Substitutions in a minibinder against a short-chain dehydrogenase

The starting design was an 88-residue, four-helix minibinder modelled on a short-chain dehydrogenase from Myxococcota. All structures, and every gain, loss or neutral effect described here, are computational estimates rather than measurements.

Target sequence: MLLENKVIIVTGATSGIGAATAVEAARQGARVVVAGRRADKGEEVVGHIRAQGGQALFVRTDVTREAEVESLVARTVAEYGRLDGAFNNAGIPGPLGKLADIPPAEYRQLMSVNLDSALLCMRHEIAAMKKSGGGAIVNCASILSHVAGPTFGAYASAKHGLLGMTKAAALDYATEGIRVNAVLPGPIETELWSHLEHGDPVFNAFISGVPMQRSARSEEVARPVLFLLSDWATYITGTALAIDGGYTAQ

Starting binder: MKKRFSSEEVAEGLRKILIILIFFGEEDVMEELYKAIQEAEENPDETYDTDDLEEMAKDVLEKLSEDDDIDDFDESIANNLRRFIRRV

Predicted structure:
Amino acid sequence: MLLENKVIIVTGATSGIGAATAVEAARQGARVVVAGRRADKGEEVVGHIRAQGGQALFVRTDVTREAEVESLVARTVAEYGRLDGAFNNAGIPGPLGKLADIPPAEYRQLMSVNLDSALLCMRHEIAAMKKSGGGAIVNCASILSHVAGPTFGAYASAKHGLLGMTKAAALDYATEGIRVNAVLPGPIETELWSHLEHGDPVFNAFISGVPMQRSARSEEVARPVLFLLSDWATYITGTALAIDGGYTAQ
Amino acid sequence: MKKRFSSEEVAEGLRKILIILIFFGEEDVMEELYKAIQEAEENPDETYDTDDLEEMAKDVLEKLSEDDDIDDFDESIANNLRRFIRRV
């Protein structure tokens, strides 16, 4: 299995891309720590993994609080003996609006969750990975790390900044056996998309800008993340991998 | 004298919120917002005041929370709904 016996932390793992990645990592032999704020949803993800014969545990974590991030990593090492990989995926939409209209307090909250939390996570993840003989980190960025759109200025700012942190950490720890990469997802398929395929002109217009003419399935994001965490990616560090159906190639 | 919004204006505003969510893969949030969009579109003669829209935001949050604490993600959605209400 691609991640056999690897210990992987996934943040923002109680739903969405994070939950899908946690499940796929466990299917590939990882022991997974599901981190998030919603205990009910987190235990549901853990239950799903365990029902399939995998190993997981839930740790309630607000990634904006460094003490909780430290406890998350400490709990991981206490339970599984090491840390081999992390997918830093916690995020919120933040304030939508023209740039000058964005409330500064909501902007700061967005930056705290979508950017600063990655710094806090990597501080403690890297420390544990050094003690484990190395490791790999994947930060969940966005196509909005390379481009922007009207009303998305706050979200795009955080995601652009995340690429800077990814590159810096990759370079700082290259000789210590720690790889740090980012994935840049485009639109993600949900049950909603199947309901909208004939009737929503706004979504149809957005998807028409994607060269592959569709959104990605969650597993199509998760699998590249697992690859970057795996021993198949040992010479890959500091990269920004677009998973966007060609959106940012044009 | 509360400003009233058409069903079309409400649906358009909700779609703006829905667009950013395509990057998260959050099935439940998107489904609840889309149900609200469909309800507005299926009732084109309805109008909404700010109290109606605030109740809509609270209903979305309640369905997403399932009586648990609201997290930063849910709060971000609610704040966008409230801000949209003030601008529409």

Helix 1 of the binder laid a hydrophobic stretch against the enzyme. I19 and I22 met target F203 and its neighbors, F23 touched target I143 and L144, and I20 and F24 shared target P93 and Y155. Helix 2 ran past target T190, E191 and L192, while helix 4 followed the target loop from I92 to L96. Salt bridges joined binder R15, R83 and R87 to target D200, E106 and D101, respectively, and acidic binder residues met target R37, R38 and K41. Each candidate was made from, and compared with, the best design so far, called the baseline.

The first candidate, R87→L in helix 4, was predicted to stabilize the complex. The arginine's salt bridge with target D101 gave way to leucine packing on target L96. Exposed ion pairs often gain little over their separately hydrated charges, so burying nonpolar surface may have been the better bargain. This became the baseline.

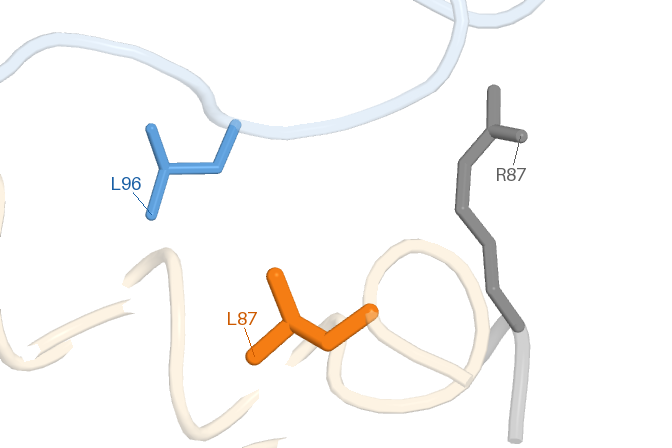
R87→L near target L96, with the old binder overlaid on the new pose; the old side chain is gray, the new one orange and target residues blue. These views use one predicted model apiece and draw its polar contacts as dashes; the text counts only contacts that most of the models share.

D67→L, in helix 3, was computed to be unfavorable. The aspartate had no consistent partner, and the leucine only grazed target D40. Farther away, binder L87 lost target L96 and binder I19 lost target F152, although the local contacts do not explain why. The substitution was dropped.

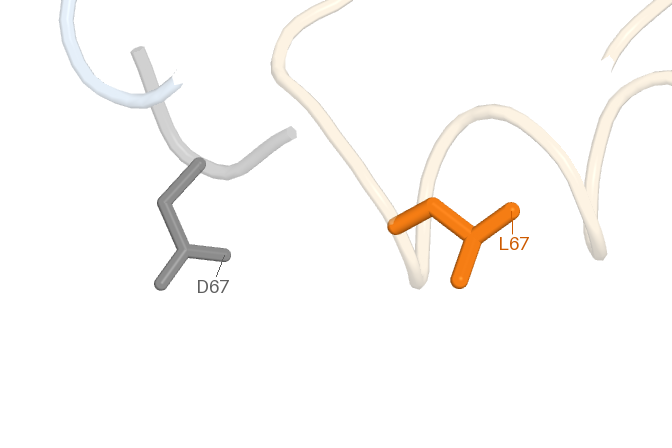
D67→L, with the old binder overlaid on the new pose and no target residue close enough to draw.

I19→H was predicted to destabilize the complex. Isoleucine had packed between target F152 and V202, whereas histidine kept only V202. A polar ring probably suited this greasy patch less well than a branched hydrocarbon, and I19 stayed.

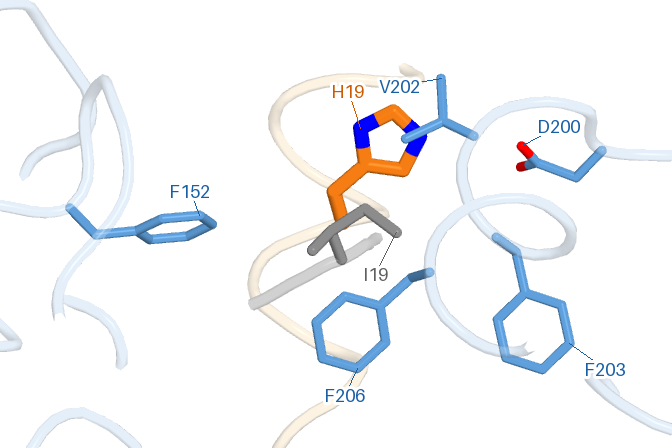
I19→H among target F152, D200, V202, F203 and F206.

The combination I22→M/E26→S/N80→A/L87→V was computed to be unfavorable and was set aside. Methionine kept the contacts of I22 and added target I207, but the other three substitutions shortened side chains. S26 lost the hydrogen bond to target S15, A80 could not hydrogen-bond to the backbone of target G94 and L96, and V87 no longer reached L96. Any of these losses could have contributed.

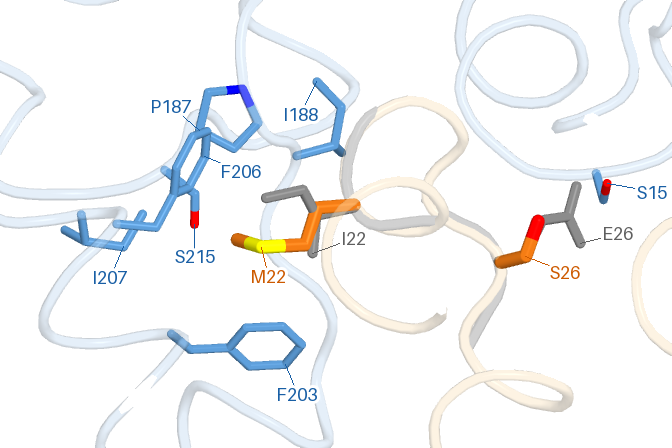
I22→M and E26→S with target S15, P187, I188, F203, F206 and I207.

R15→Y/E27→V/D68→N/D72→S was predicted to destabilize the complex severely, and was discarded. No reliable pose emerged, so only the old contacts can be read. R15 and D72 had formed salt bridges with target D200 and R37, E27 had hydrogen-bonded to the backbone of target E191 and L192, and D68 to that of target D40. Removing these widely spaced polar anchors together may have left the binder poorly located.

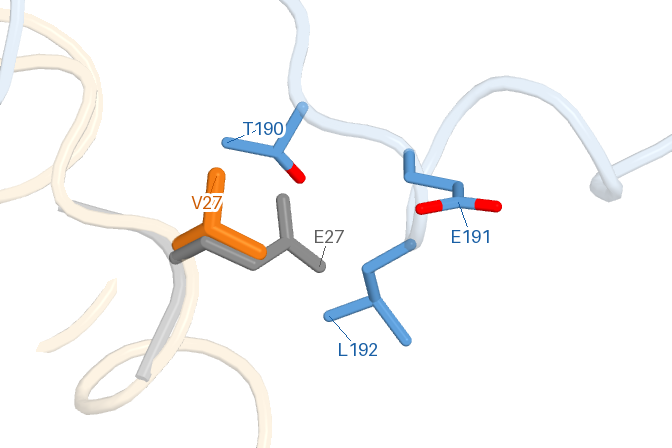
E27→V beside target T190, E191 and L192.

For K16→V/F24→M/Y34→L/E66→Q, the computed effect was strongly unfavorable, again with no trustworthy pose, and the baseline stood. K16 and E66 had made little or no target contact. F24, however, had covered target G91, I92, P93 and Y155, and Y34 had lain on target L192, W193, L196 and D200. Losing both aromatic rings is a plausible cause, though neither was tested alone.

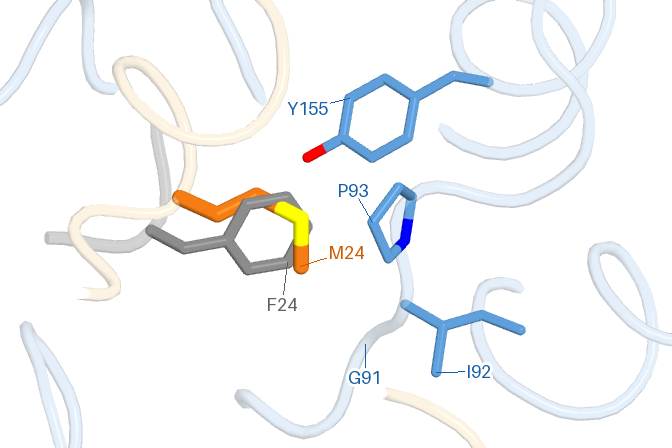
F24→M near target G91, I92, P93 and Y155.

I20→F/I22→M/I85→Y/R86→L was predicted to stabilize the complex and became the baseline. F20 offered a broader, aromatic face to the same target residues, P93, L96, F152 and Y155. M22 retained target P187, F203 and F206 and the backbone hydrogen bond to I188, and also reached W193. L86 gave up a salt bridge with target E106 to rest against D101, while Y85 had no regular target contact. Fuller packing along helix 1 is a reasonable explanation, but I22→M had also appeared in an unfavorable set, and no single substitution can take the credit.

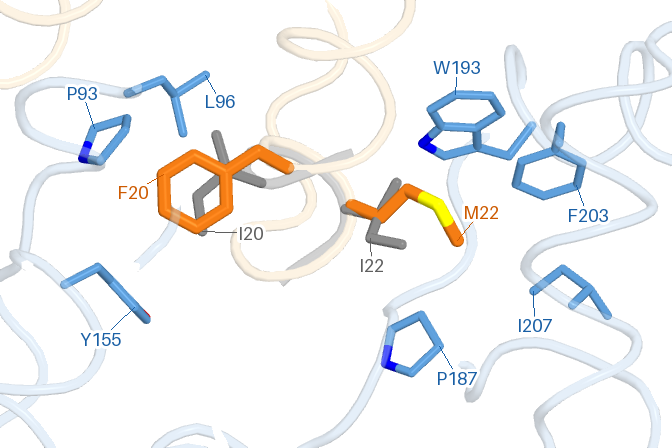
I20→F and I22→M among target P93, L96, Y155, P187, W193, F203 and I207.

L18→I/M22→I/F73→R was computed to be unfavorable and was not kept. I18 added a contact with target F203, but isoleucine at 22 lost both F203 and F206. R73 exchanged phenylalanine's packing on target I92 and P93 for a hydrogen bond to the backbone of G91. The lost nonpolar packing presumably outweighed the gains.

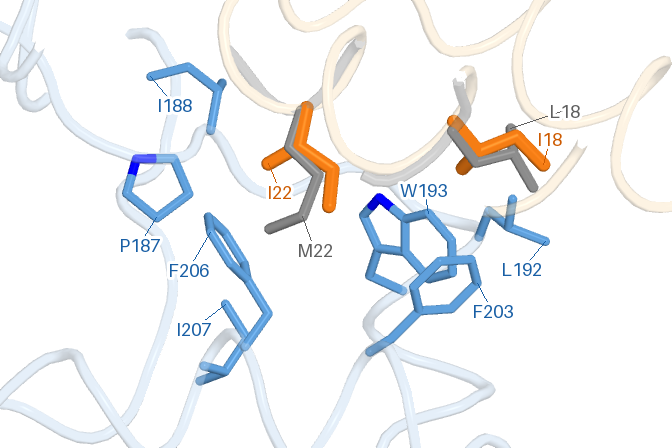
L18→I and M22→I with target P187, I188, L192, W193, F203, F206 and I207.

A large destabilization was predicted for L21→V/F24→I/D69→W/I70→E, which was rejected. V21 lost a faint touch on target P93, and I24 held P93 and Y155 but not I92. W69 surrendered a salt bridge with target R60 and found no replacement, while the backbone of E70 hydrogen-bonded to target R37. Binder R15 also lost its salt bridge, and M22 slipped off target P187 and F203, suggesting that the disturbance spread along helix 1.

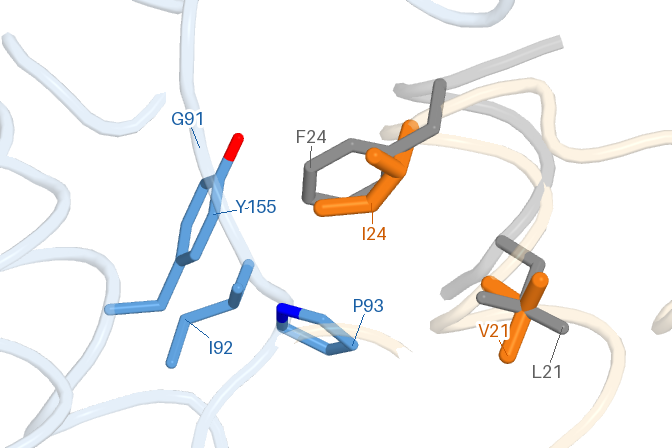
L21→V and F24→I beside target G91, I92, P93 and Y155.

E12→L/L18→A/D68→G/I77→V came out as favorable in the computation and was carried forward. Positions 12 and 68 had no lasting target contact before or after, and 77 still just brushed target P93. Position 18 moved from target W193 to F203, while binder I19 gained F203 and binder F23 gained target L144. The small alanine may have let helix 1 settle better, though its effect was not isolated.

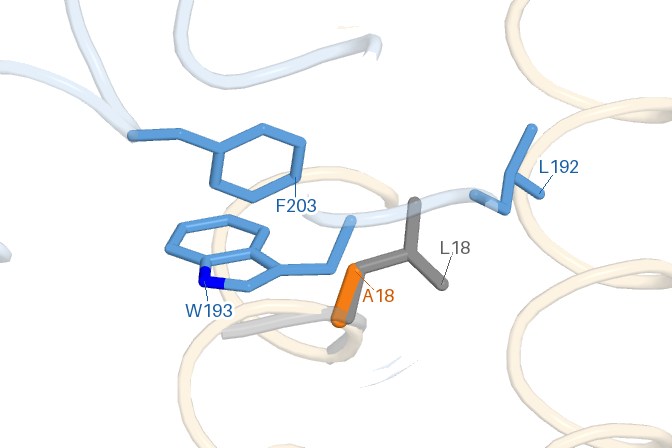
L18→A near target L192, W193 and F203.

E27→Q/D51→E/I70→V was computed to be neutral, so the baseline stayed. Glutamate had packed on target T190 and hydrogen-bonded to the backbone of E191, whereas glutamine touched both only lightly. Positions 51 and 70 remained without stable target partners.

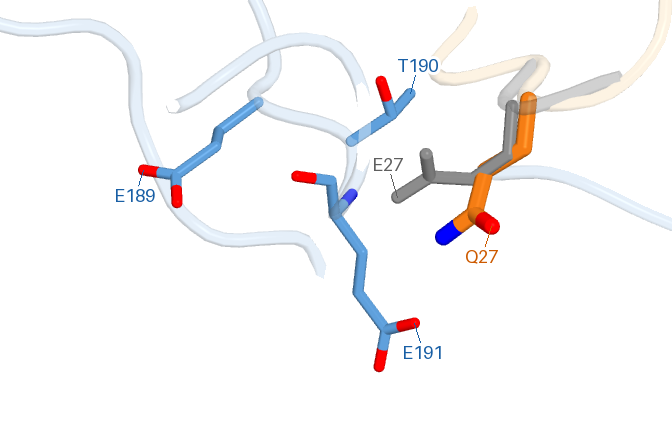
E27→Q next to target E189, T190 and E191.

With E27→Q/A40→L/I70→V, the predicted stability of the complex was essentially unchanged, and nothing was adopted. Here Q27 kept the hydrogen bond to the backbone of target E191, while binder positions 40 and 70 did not engage the target. Removing a negative charge near E191 brought no evident benefit in either combination.

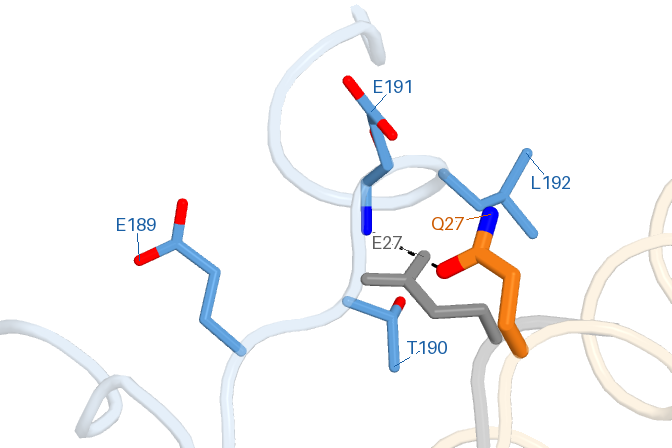
E27→Q with target E189, T190, E191 and L192.

I17→F/F24→Y/N79→L was predicted to destabilize the complex and was dropped. Binder F17 packed more firmly on target L96, L79 stayed against target E106, and the hydroxyl-bearing Y24 added hydrogen bonds to target N114 and the backbone of I92. These added contacts do not explain the result. Perhaps burying the hydroxyl cost more than it returned, or the loss of binder A18 from target F203 mattered.

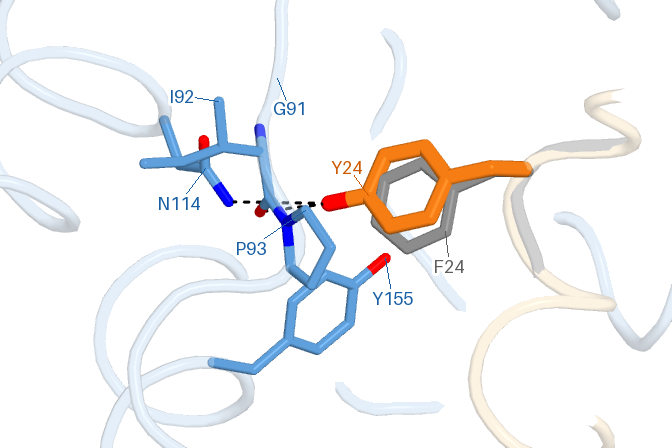
F24→Y among target G91, I92, P93, N114 and Y155.

R15→M/F23→G/D72→F/L86→Y was computed to be highly unfavorable and went no further. F23 had packed against target I143, L144, G186, P187 and F206, and glycine left only glancing contacts nearby. M15 and F72 found nonpolar partners but forfeited the salt bridges to target D200 and R37. Y86 stayed on target D101. The vacated space at 23, along with glycine's weak helix propensity, is a likely contributor, though the lost charges could matter too.

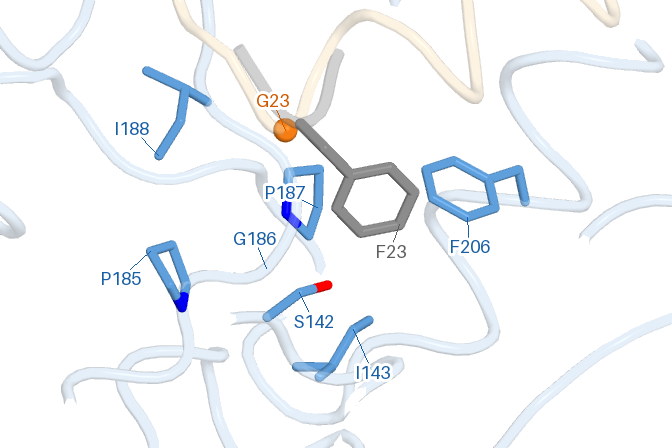
F23→G with target S142, I143, P185, G186, P187, I188 and F206.

E27→Q/D67→L/F84→V was predicted to stabilize the complex, giving a new baseline. Q27 packed on target T190 and E191 and retained the hydrogen bond to the E191 backbone. L67 removed a negative charge near target D40, and its backbone hydrogen-bonded to target K41; binder D69 also gained a backbone hydrogen bond to D40. Position 84 made no steady contact with either side chain. Since D67→L alone had been unfavorable on an earlier baseline, and E27→Q had featured in neutral sets, the gain may have depended on context or on an indirect effect of V84.

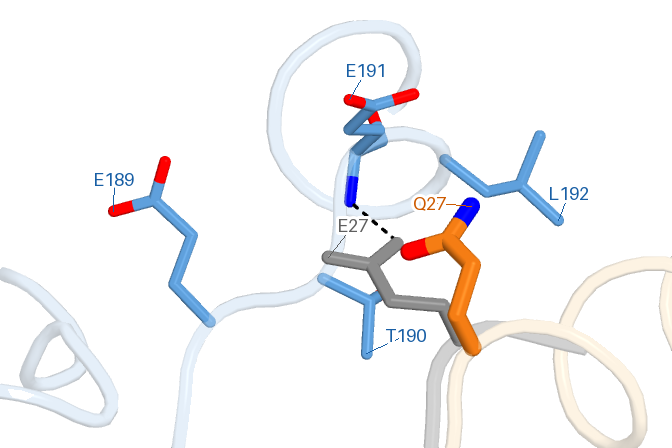
E27→Q alongside target E189, T190, E191 and L192.

K2→E/S7→A/D49→T had no appreciable computed effect and was not retained. None of these positions engaged the target before or after, which fits the neutral result.

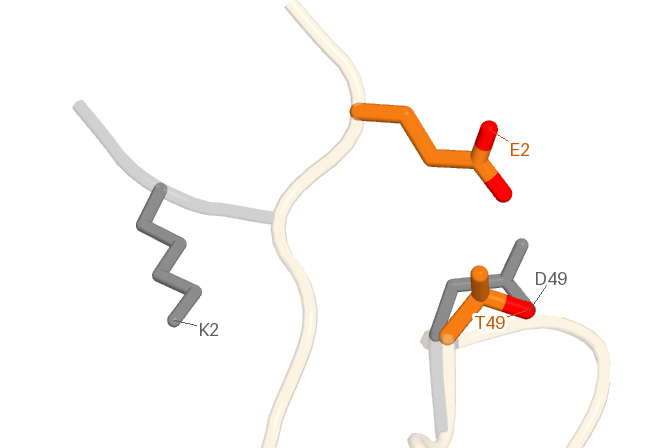
K2→E and D49→T, with the old binder overlaid on the new pose and no target residue near enough to show.

R15→H/M30→V/V77→I/R83→K was predicted to destabilize the complex greatly, leaving the baseline in place. H15 replaced the salt bridge to target D200 with a hydrogen bond, and V30 shifted from target T190 to W193. I77 packed on target P93, and K83 preserved the salt bridge with target E106. Binder A18 and F23 lost target F203 and L144, respectively. The shorter, largely uncharged histidine may have anchored helix 1 less well, although R15 was never replaced alone.

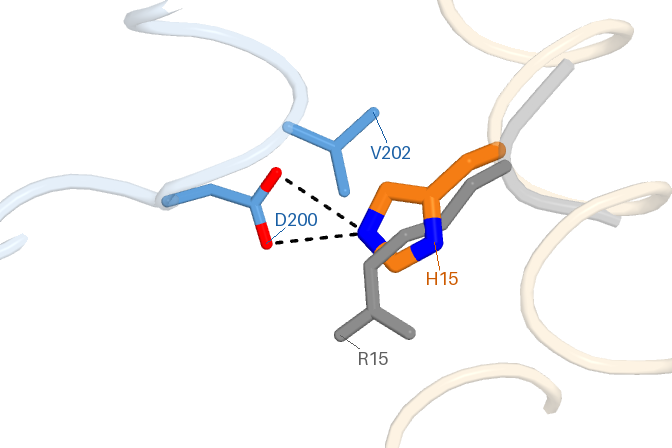
R15→H beside target D200 and V202.

The best design was therefore the baseline that followed E27→Q/D67→L/F84→V, predicted to form a far more stable complex than the start, with a confidently modelled interface. It carried E12→L/L18→A/I20→F/I22→M/E27→Q/D67→L/D68→G/I77→V/F84→V/I85→Y/R86→L/R87→L.

Final binder: MKKRFSSEEVALGLRKIAIFLMFFGEQDVMEELYKAIQEAEENPDETYDTDDLEEMAKDVLEKLSELGDIDDFDESVANNLRRVYLLV

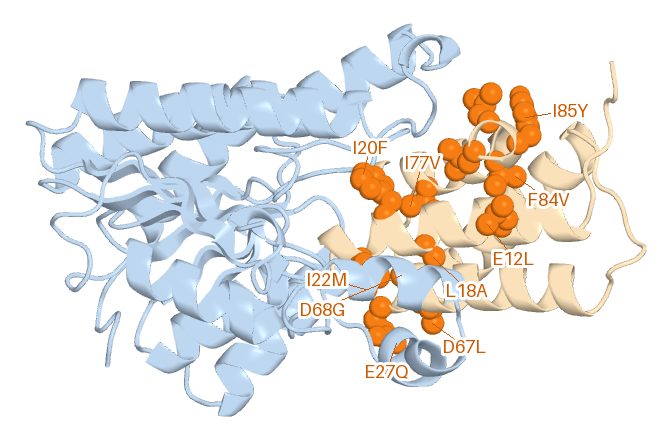
The whole final complex, with the target pale blue, the binder pale orange and side chains that differ from the start as orange spheres.

For this target, the predictions favor a well-fitted hydrophobic face on helix 1. That means isoleucine at 19 against target V202 and F203, methionine at 22 among target P187, W193, F203 and F206, phenylalanine at 23 against target I143 and L144, and phenylalanines at 20 and 24 over target P93 and Y155, with room for a small residue at 18. Beyond that helix, they favor keeping binder Y34 on target L192 and L196, binder F73 on target I92 and P93, and leucine at 87 to reach target L96.

Around this core, the favored designs kept R15 for target D200, D72 for target R37, E26 for target S15, and glutamate or glutamine at 27 and asparagine at 80 to bond to the target backbone. The predictions argue against histidine at 19, shrinking or replacing the rings at 23 and 24, and stripping away those polar anchors; every candidate that replaced R15 or F24 fared worse. Only the preferences at 19 and 87 rest on single substitutions, however, and the rest are inferred from groups. Extra contacts alone did not guarantee a more stable predicted complex.